The surface this binder covers is a stretch of beta strand near the target's C-terminus and a helix beside it, where acidic side chains mix with hydrophobic ones. The target is RNA 2',3'-cyclic phosphodiesterase from a Lachnospiraceae bacterium, and the binder is an 84-residue minibinder. Every structure and every change in binding described here is computed, not measured.

Target sequence: MRLFIAIELIDRVKDELSMIQKRIKLQGMKGNFTVRENMHLTLAFIGEYSDPEQVSDVLNDVVYDPMKIALDGFGCFKDLYWIGIKEDKGLIENVKRIRKALSDNDIPFDRKKFVPHITLVRNMEYDKNLPSDCPFPAAMDVEYISLMRSDRGKSGMIYTPIAEYVI

Starting binder: MRELSDDEMRRIAREAVARHRAGGPPRSGDPASYRAARAFQLLDSGKLLPPPDWTEEDRAYDRAAQRWVKANPDEYERIRRAAQ

Folding the sequences together gives this model.
């Protein structure tokens, strides 16, 4: 089972992200635009793992600080175009706590530096300067985090919440 | 979704945990009460994941039950002890 830990976004944030996607598409950006239902903020990527109940038990034992998600700026990793998240101390601290809990229980995860972002376009092709302004950065208070299952469907990736942890 | 009052959640939690410990499913009733009762039985089970066929509405009541437990930790523990 392919697993990751994420914050699911509220409709207001997803609506803003969809409007941003429409704007950049009209400006000529090509690629695989993230479908609305797949928009999320990854906290930790576990990958293929056989014991989702162990992961759930570990996440239930973490004490989470309040977090706020506010859209802030644009970036890219090679051909992955994304919107960033304004620095939030609770978010950073909770990711550290999640990573420590996974490590203490010998659950493998991606150890790259945490750069909070929401992917808008994969396999991006664009030959202009990327847009830099976000006139109305949407924001949300985080009420829970989710253990997510990732499956490849016929029409793209399918992300399914399999457990949720209230903060 | 219909919001359940604190008193409704308390009553549902007591009944759901007692029935779970006796090996029985939640009491049939209105959909909101039933979903909240299923959520309390899941919480009482400990390490079980939600069923794979849970809807977004079921997950919403699961989150509501989790919030209630976090707000009422001593009362929830009394409910669990009383159901043994």
């Amino acid at each position: 089972m392919r697993l990751f830990i994420a914050i699911e976004l509220i409709d207001r944030v997803k609506d803003e992200l969809s409007m941003i996607q429409k704007r950049i598409k009209l400006q000529g950006m090509k690629g695989n635009f993230t479908v609305r239902e797949n928009m999320h903020l990854t906290l930790a990527f576990i990958g293929e793992y056989s014991d989702p109940e162990q992961v759930s038990d570990v996440l239930n034992d973490v004490v989470y600080d309040p977090m706020k998600i506010a859209l802030d700026g644009f970036g890219c990793f090679k051909d992955l175009y994304w919107i960033g998240i304004k620095e939030d101390k609770g978010l950073i601290e909770n990711v550290k706590r999640i990573r420590k809990a996974l490590s203490d229980n010998d659950i493998p995860f991606d150890r790259k530096k945490f750069v909070p972002h929401i992917t808008l376009v994969r396999n991006m092709e664009y030959d202009k300067n990327l847009p830099s302004d976000c006139p109305f950065p949407a924001a949300m208070d985080v009420e829970y985090i989710s253990l997510m299952r990732s499956d490849r469907g016929k029409s793209g990736m399918i992300y399914t919440p399999i457990a949720e942890y209230v903060i | 979704m219909r919001e359940l009052s604190d008193d409704e959640m308390r009553r549902i939690a007591r009944e759901a945990v007692a029935r779970h410990r006796a090996g029985g499913p939640p009491r049939s009733g209105d959909p909101a009460s039933y979903r909240a009762a299923r959520a309390f039985q899941l919480l009482d089970s400990g390490k079980l994941l939600p069923p794979p066929d849970w809807t977004e509405e079921d997950r919403a009541y699961d989150r509501a039950a989790q919030r209630w437990v976090k707000a009422n930790p001593d009362e929830y523990e009394r409910i669990r002890r009383a159901a043994q």

Each candidate makes substitutions in the parent, meaning the best binder so far.

## Candidate 1: P25E+L48G

Q: Binder loop residue L48 only grazes target E53, and P25 has no lasting target contact. What does P25E+L48G do?

A: Predicted affinity increases, and this becomes the parent. The G48 backbone hydrogen-bonds to target D57, E25 makes no steady contact, and binder R67 loses its salt bridge to target E143. Glycine's flexibility may let the loop settle against the helix, though neither substitution is tested alone.

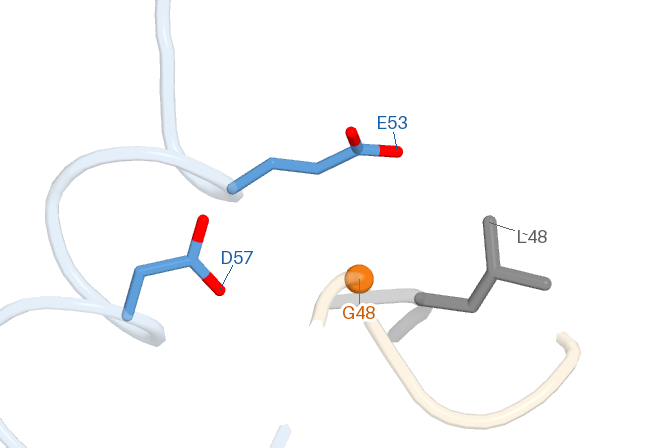
L48G near target E53 and D57, with the old side chain in gray, the new residue in orange and target residues in blue. Dashes in these pictures mark polar contacts in a single prediction; only those that persist from model to model count as bonds in the text.

## Candidate 2: R63W

Q: R63, in the binder's third helix, lies against target Y144, E164 and V166 and forms a salt bridge with E164. How does R63W fare?

A: It is predicted to be very harmful. No reliable pose emerges. Tryptophan cannot form the salt bridge, and its rigid ring may fit poorly here.

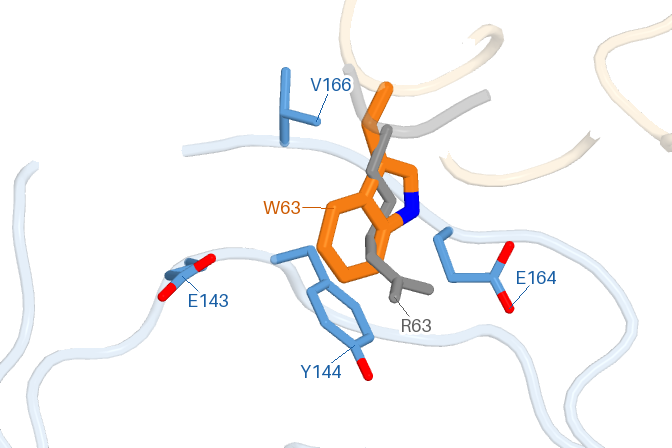
R63W with target E143, Y144, E164 and V166.

## Candidate 3: Q66N+R67V

Q: On the same helix, Q66 hydrogen-bonds to the backbone of target E164 and V166, and both Q66 and R67 touch V166. What about Q66N+R67V?

A: The pair is computed to be strongly unfavorable. The binder cannot be placed with confidence. Asparagine's shorter reach and valine's poor fit to helices could both contribute.

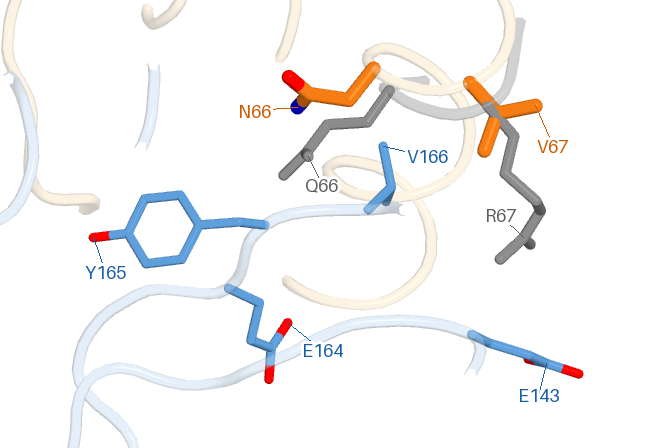
Q66N+R67V with target E143, E164, Y165 and V166.

## Candidate 4: Q66N+R67P

Q: With Q66 bonded to the target backbone and R67 resting on target V166, what follows from Q66N+R67P?

A: Predicted affinity decreases sharply. Again there is no trustworthy pose. Proline may distort the helix, on top of any cost of shortening Q66.

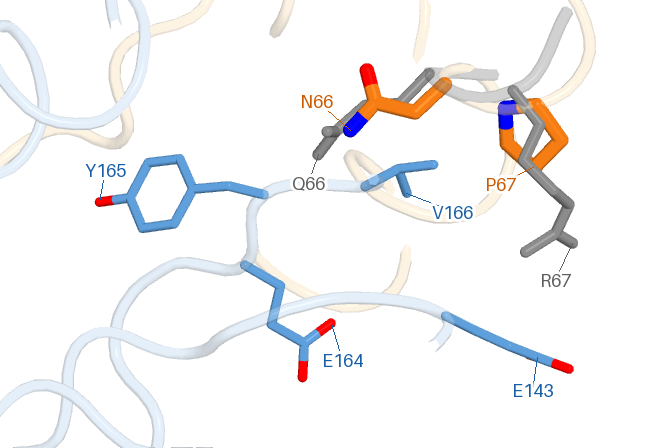
Q66N+R67P overlaid on the parent's pose, with target E143, E164, Y165 and V166.

## Candidate 5: D62E+Q66K

Q: In the third helix, D62 sits near the like-charged target E164, whose backbone Q66 holds. What is the effect of D62E+Q66K?

A: This candidate is predicted to bind far more weakly. E62 has no steady contact, while K66 still bonds to target E164 and touches V166 but lacks the V166 hydrogen bond. Contacts shift elsewhere too, with binder P50 leaving target A163. Lysine can donate hydrogen bonds but not accept them, so it probably replaces only part of glutamine's function.

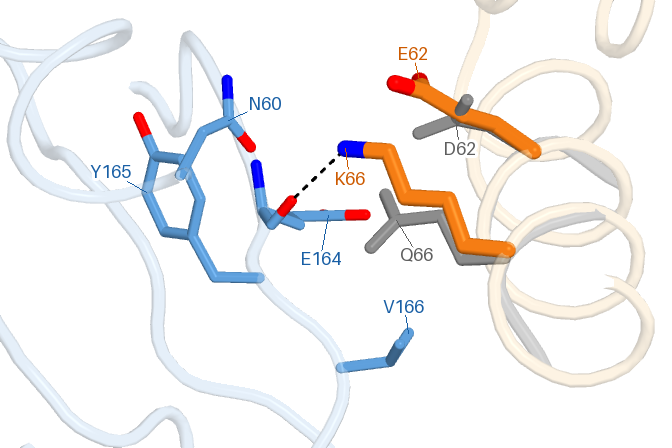
D62E+Q66K with target N60, E164, Y165 and V166.

## Candidate 6: Q66N

Q: Binder Q66 reaches the backbone of target E164 and V166. What does Q66N do alone?

A: It is predicted to be harmful. N66 touches V166 but loses the backbone bonds, even as binder K70 gains one to V166. The amide is the same, so length appears to matter. The larger losses in candidates 3 and 4 suggest that their R67 substitutions add damage.

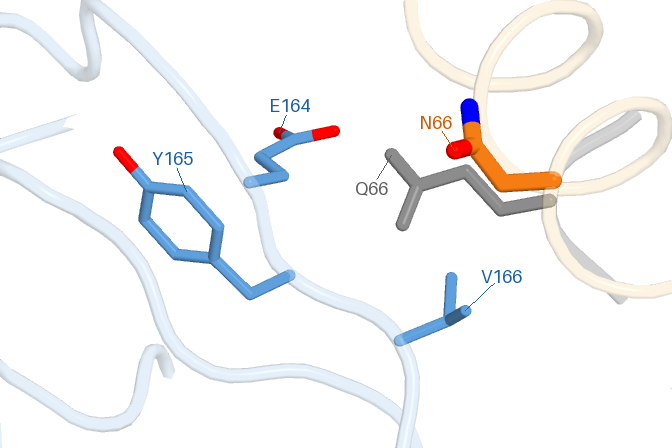
Q66N with target E164, Y165 and V166.

## Candidate 7: D62Q+Q66V

Q: Binder D62 puts a negative charge near target E164, and Q66 bonds to that strand. How does D62Q+Q66V compare?

A: It is computed to be highly unfavorable. Q62 has no stable contact, and V66 of the binder merely rests on V166 of the target. Any relief of charge repulsion seems outweighed by the missing hydrogen bonds.

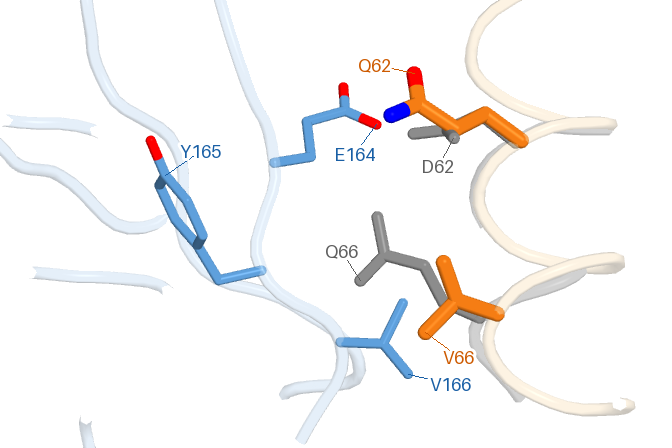
D62Q+Q66V with target E164, Y165 and V166.

## Candidate 8: R59Y

Q: R59, also in the third helix, lies across target P161 and E164. What happens with R59Y?

A: Predicted affinity decreases steeply. The model settles on no dependable pose. A flexible, positive side chain plausibly suits this acidic spot better than a neutral ring.

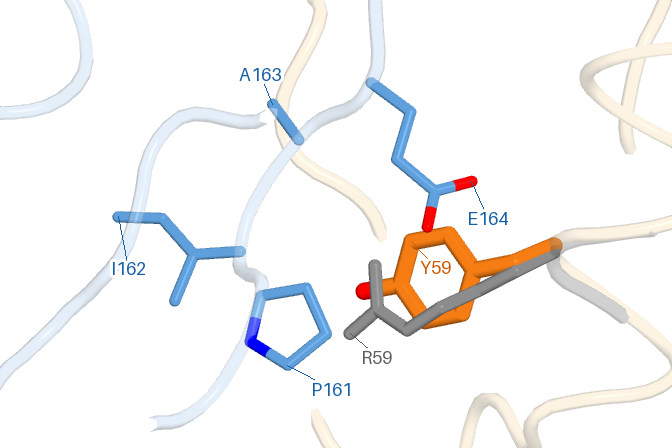
R59Y overlaid on the parent's pose, with target P161, I162, A163 and E164.

## Candidate 9: R67Q

Q: Binder R67 leans on target V166. Does R67Q change anything?

A: The candidate is predicted to bind more weakly. Q67 still touches V166, so the contacts do not explain the result. Lost attraction to nearby target E143 is one possibility.

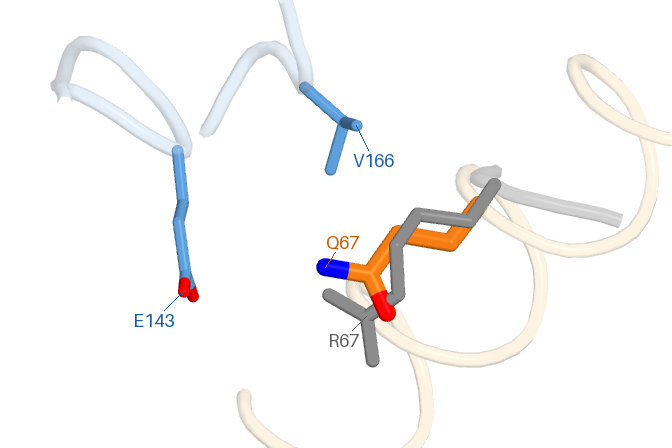
R67Q with target E143 and V166.

## Candidate 10: P50M

Q: Binder loop residue P50 touches target A163. What does P50M do?

A: It is predicted to be helpful, and it joins the parent. M50 spreads over target P161, I162, A163 and E164, and its backbone hydrogen-bonds to that of I162. Binder R59 gains a salt bridge to target E8, while G48 loses its bond to target D57. Methionine supplies a backbone NH that proline lacks and a longer hydrophobic side chain, and both likely help.

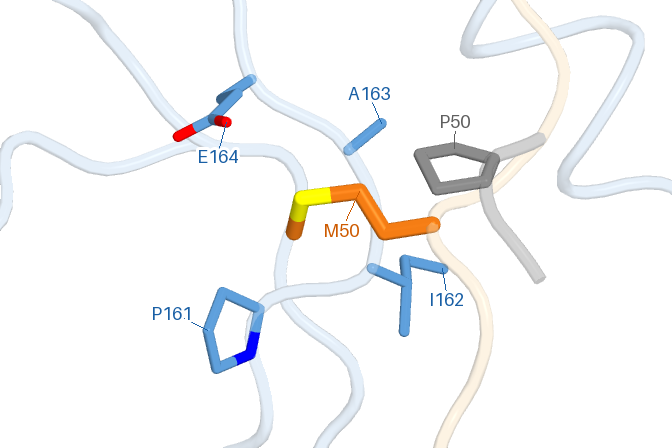
P50M with target P161, I162, A163 and E164.

## Candidate 11: A36V+K47R

Q: Binder loop residue K47 makes a backbone hydrogen bond to target S56, while A36, in the second helix, has no steady contact. How does A36V+K47R fare?

A: It is computed to be unfavorable. R47 trades S56 for contact with target N60 and a bond to the E164 backbone, and binder R63 stops packing against E164. That rearrangement may be costly, or valine may strain its helix.

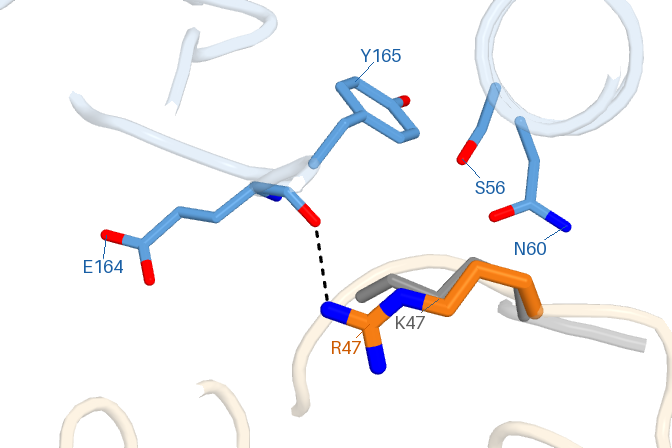
K47R with target S56, N60, E164 and Y165.

## Candidate 12: H20R

Q: H20, in the binder's first helix, has no lasting target contact. What comes of H20R?

A: It is predicted to be harmless, with no clear gain, so the parent stays. R20 also remains out of contact.

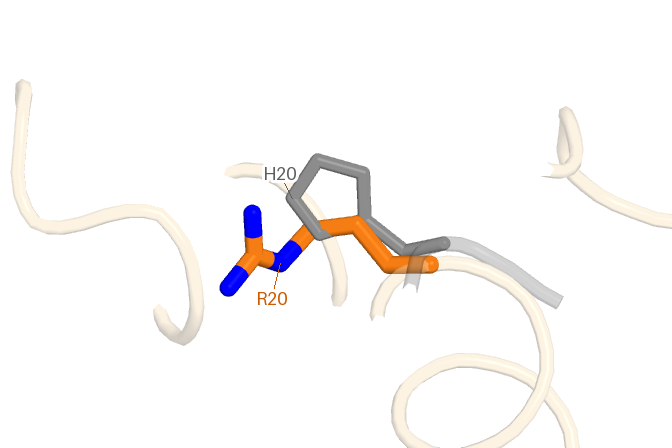
H20R, with no target residue close enough to draw.

## Candidate 13: L49H+Q66H

Q: Binder loop residue L49 nestles against target P52, E53 and I162, and Q66 bonds to the strand backbone. What about L49H+Q66H?

A: Predicted affinity decreases greatly. H49 keeps only target I162, and H66 touches target V166 without the hydrogen bonds. Either loss could be responsible.

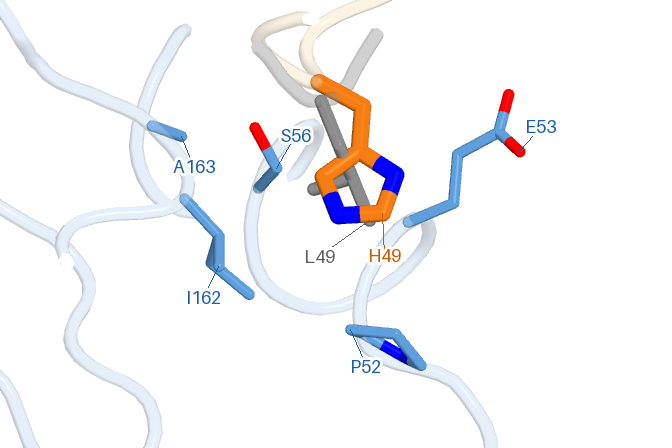
L49H with target P52, E53, S56, I162 and A163.

## Candidate 14: G29S

Q: G29 lies in a binder loop without steady target contact. Does G29S matter?

A: Predicted affinity is essentially unchanged, and the substitution is not kept. S29 finds no target partner either.

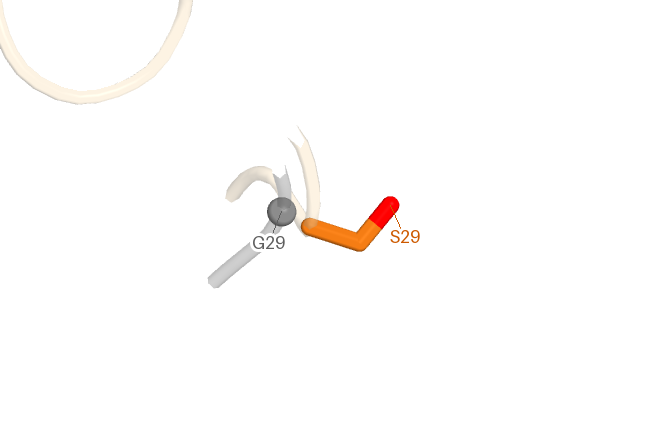
G29S, with no target residue near enough to show.

## Candidate 15: Q41S

Q: Q41, in the binder's second helix, makes no consistent target contact. What does Q41S do?

A: It is computed to be about neutral, leaving the parent in place. S41 likewise stays off the interface.

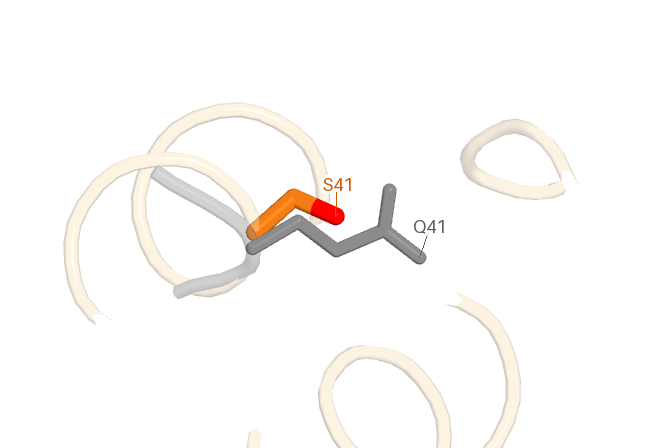
Q41S, with no target residue within drawing range.

## Candidate 16: L49F+Q66F

Q: Binder L49 covers target P52, E53 and I162, and Q66 holds the backbone of target E164 and V166. How does L49F+Q66F compare?

A: It is predicted to bind much more weakly. F49 keeps leucine's partners, whereas F66 touches V166 but cannot form glutamine's hydrogen bonds. That points toward position 66, without isolating it.

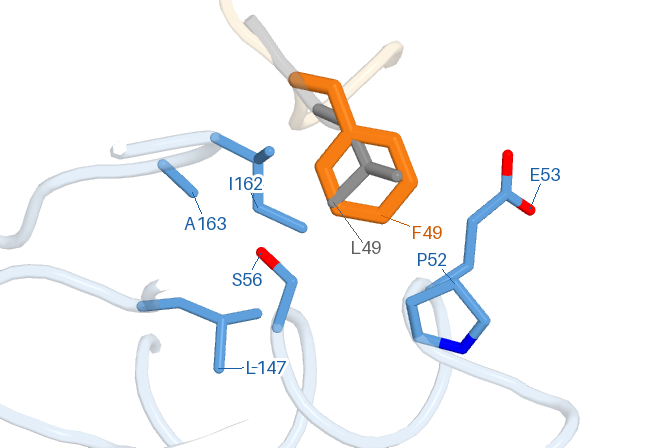
L49F with target P52, E53, S56, L147, I162 and A163.

## Candidate 17: M50Q+Q66L

Q: Binder M50 lies along target P161 to E164, and Q66 bonds to the same strand farther on. What results from M50Q+Q66L?

A: The pair is predicted to be harmful. Q50 keeps the backbone bond to target I162 and adds a hydrogen bond to E164, but leaves P161. L66 only packs against target V166, and binder R59 loses its salt bridge to target E8. Losing Q66's hydrogen bonds is again a likely contributor.

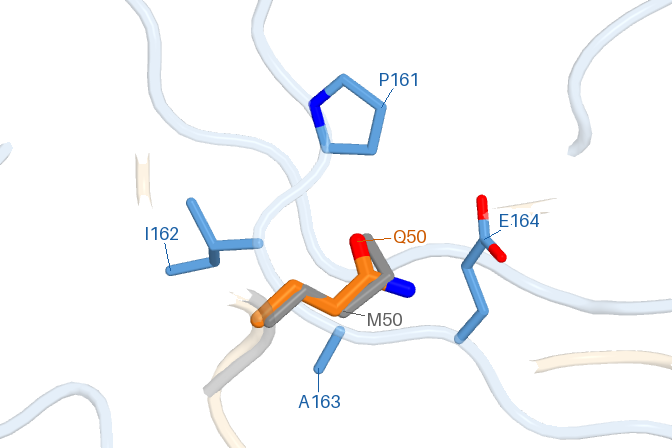
M50Q with target P161, I162, A163 and E164.

## What this target wants

The best design is candidate 10, carrying P25E+L48G+P50M. It has a confidently modelled interface and is predicted to bind far more tightly than the starting binder.

Final binder: MRELSDDEMRRIAREAVARHRAGGEPRSGDPASYRAARAFQLLDSGKGLMPPDWTEEDRAYDRAAQRWVKANPDEYERIRRAAQ

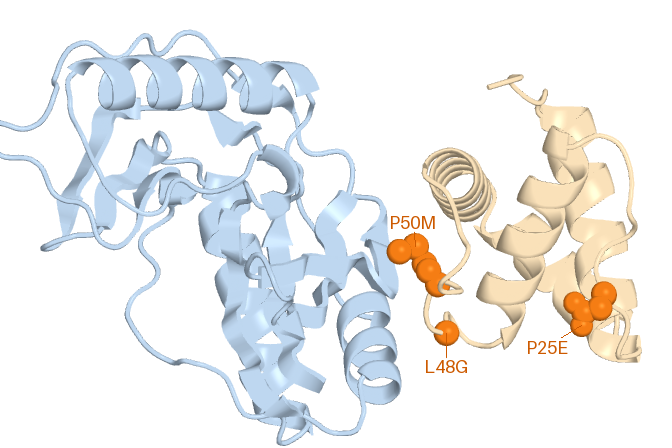
The final complex, with the target in pale blue, the binder in pale orange and side chains that differ from the start as orange spheres.

The predictions favor a binder that hydrogen-bonds to the backbone of the target's last strand from both a loop and a helix. In the loop, they favor methionine at 50, which offers a backbone NH and hydrophobic packing. Beside it, the best design has lysine at 47, glycine at 48 and leucine at 49, though these positions are only tested in paired substitutions.

In the helix, they favor glutamine at 66, whose amide is long enough to reach the backbone of target E164 and V166. They also favor arginines at 59, 63 and 67, which combine packing with positive charge on an acidic surface.

The changes to avoid are replacing Q66, putting aromatic rings at 59 or 63, and giving up arginine at 67. The substitutions tried away from the interface at 20, 29 and 41 make little predicted difference.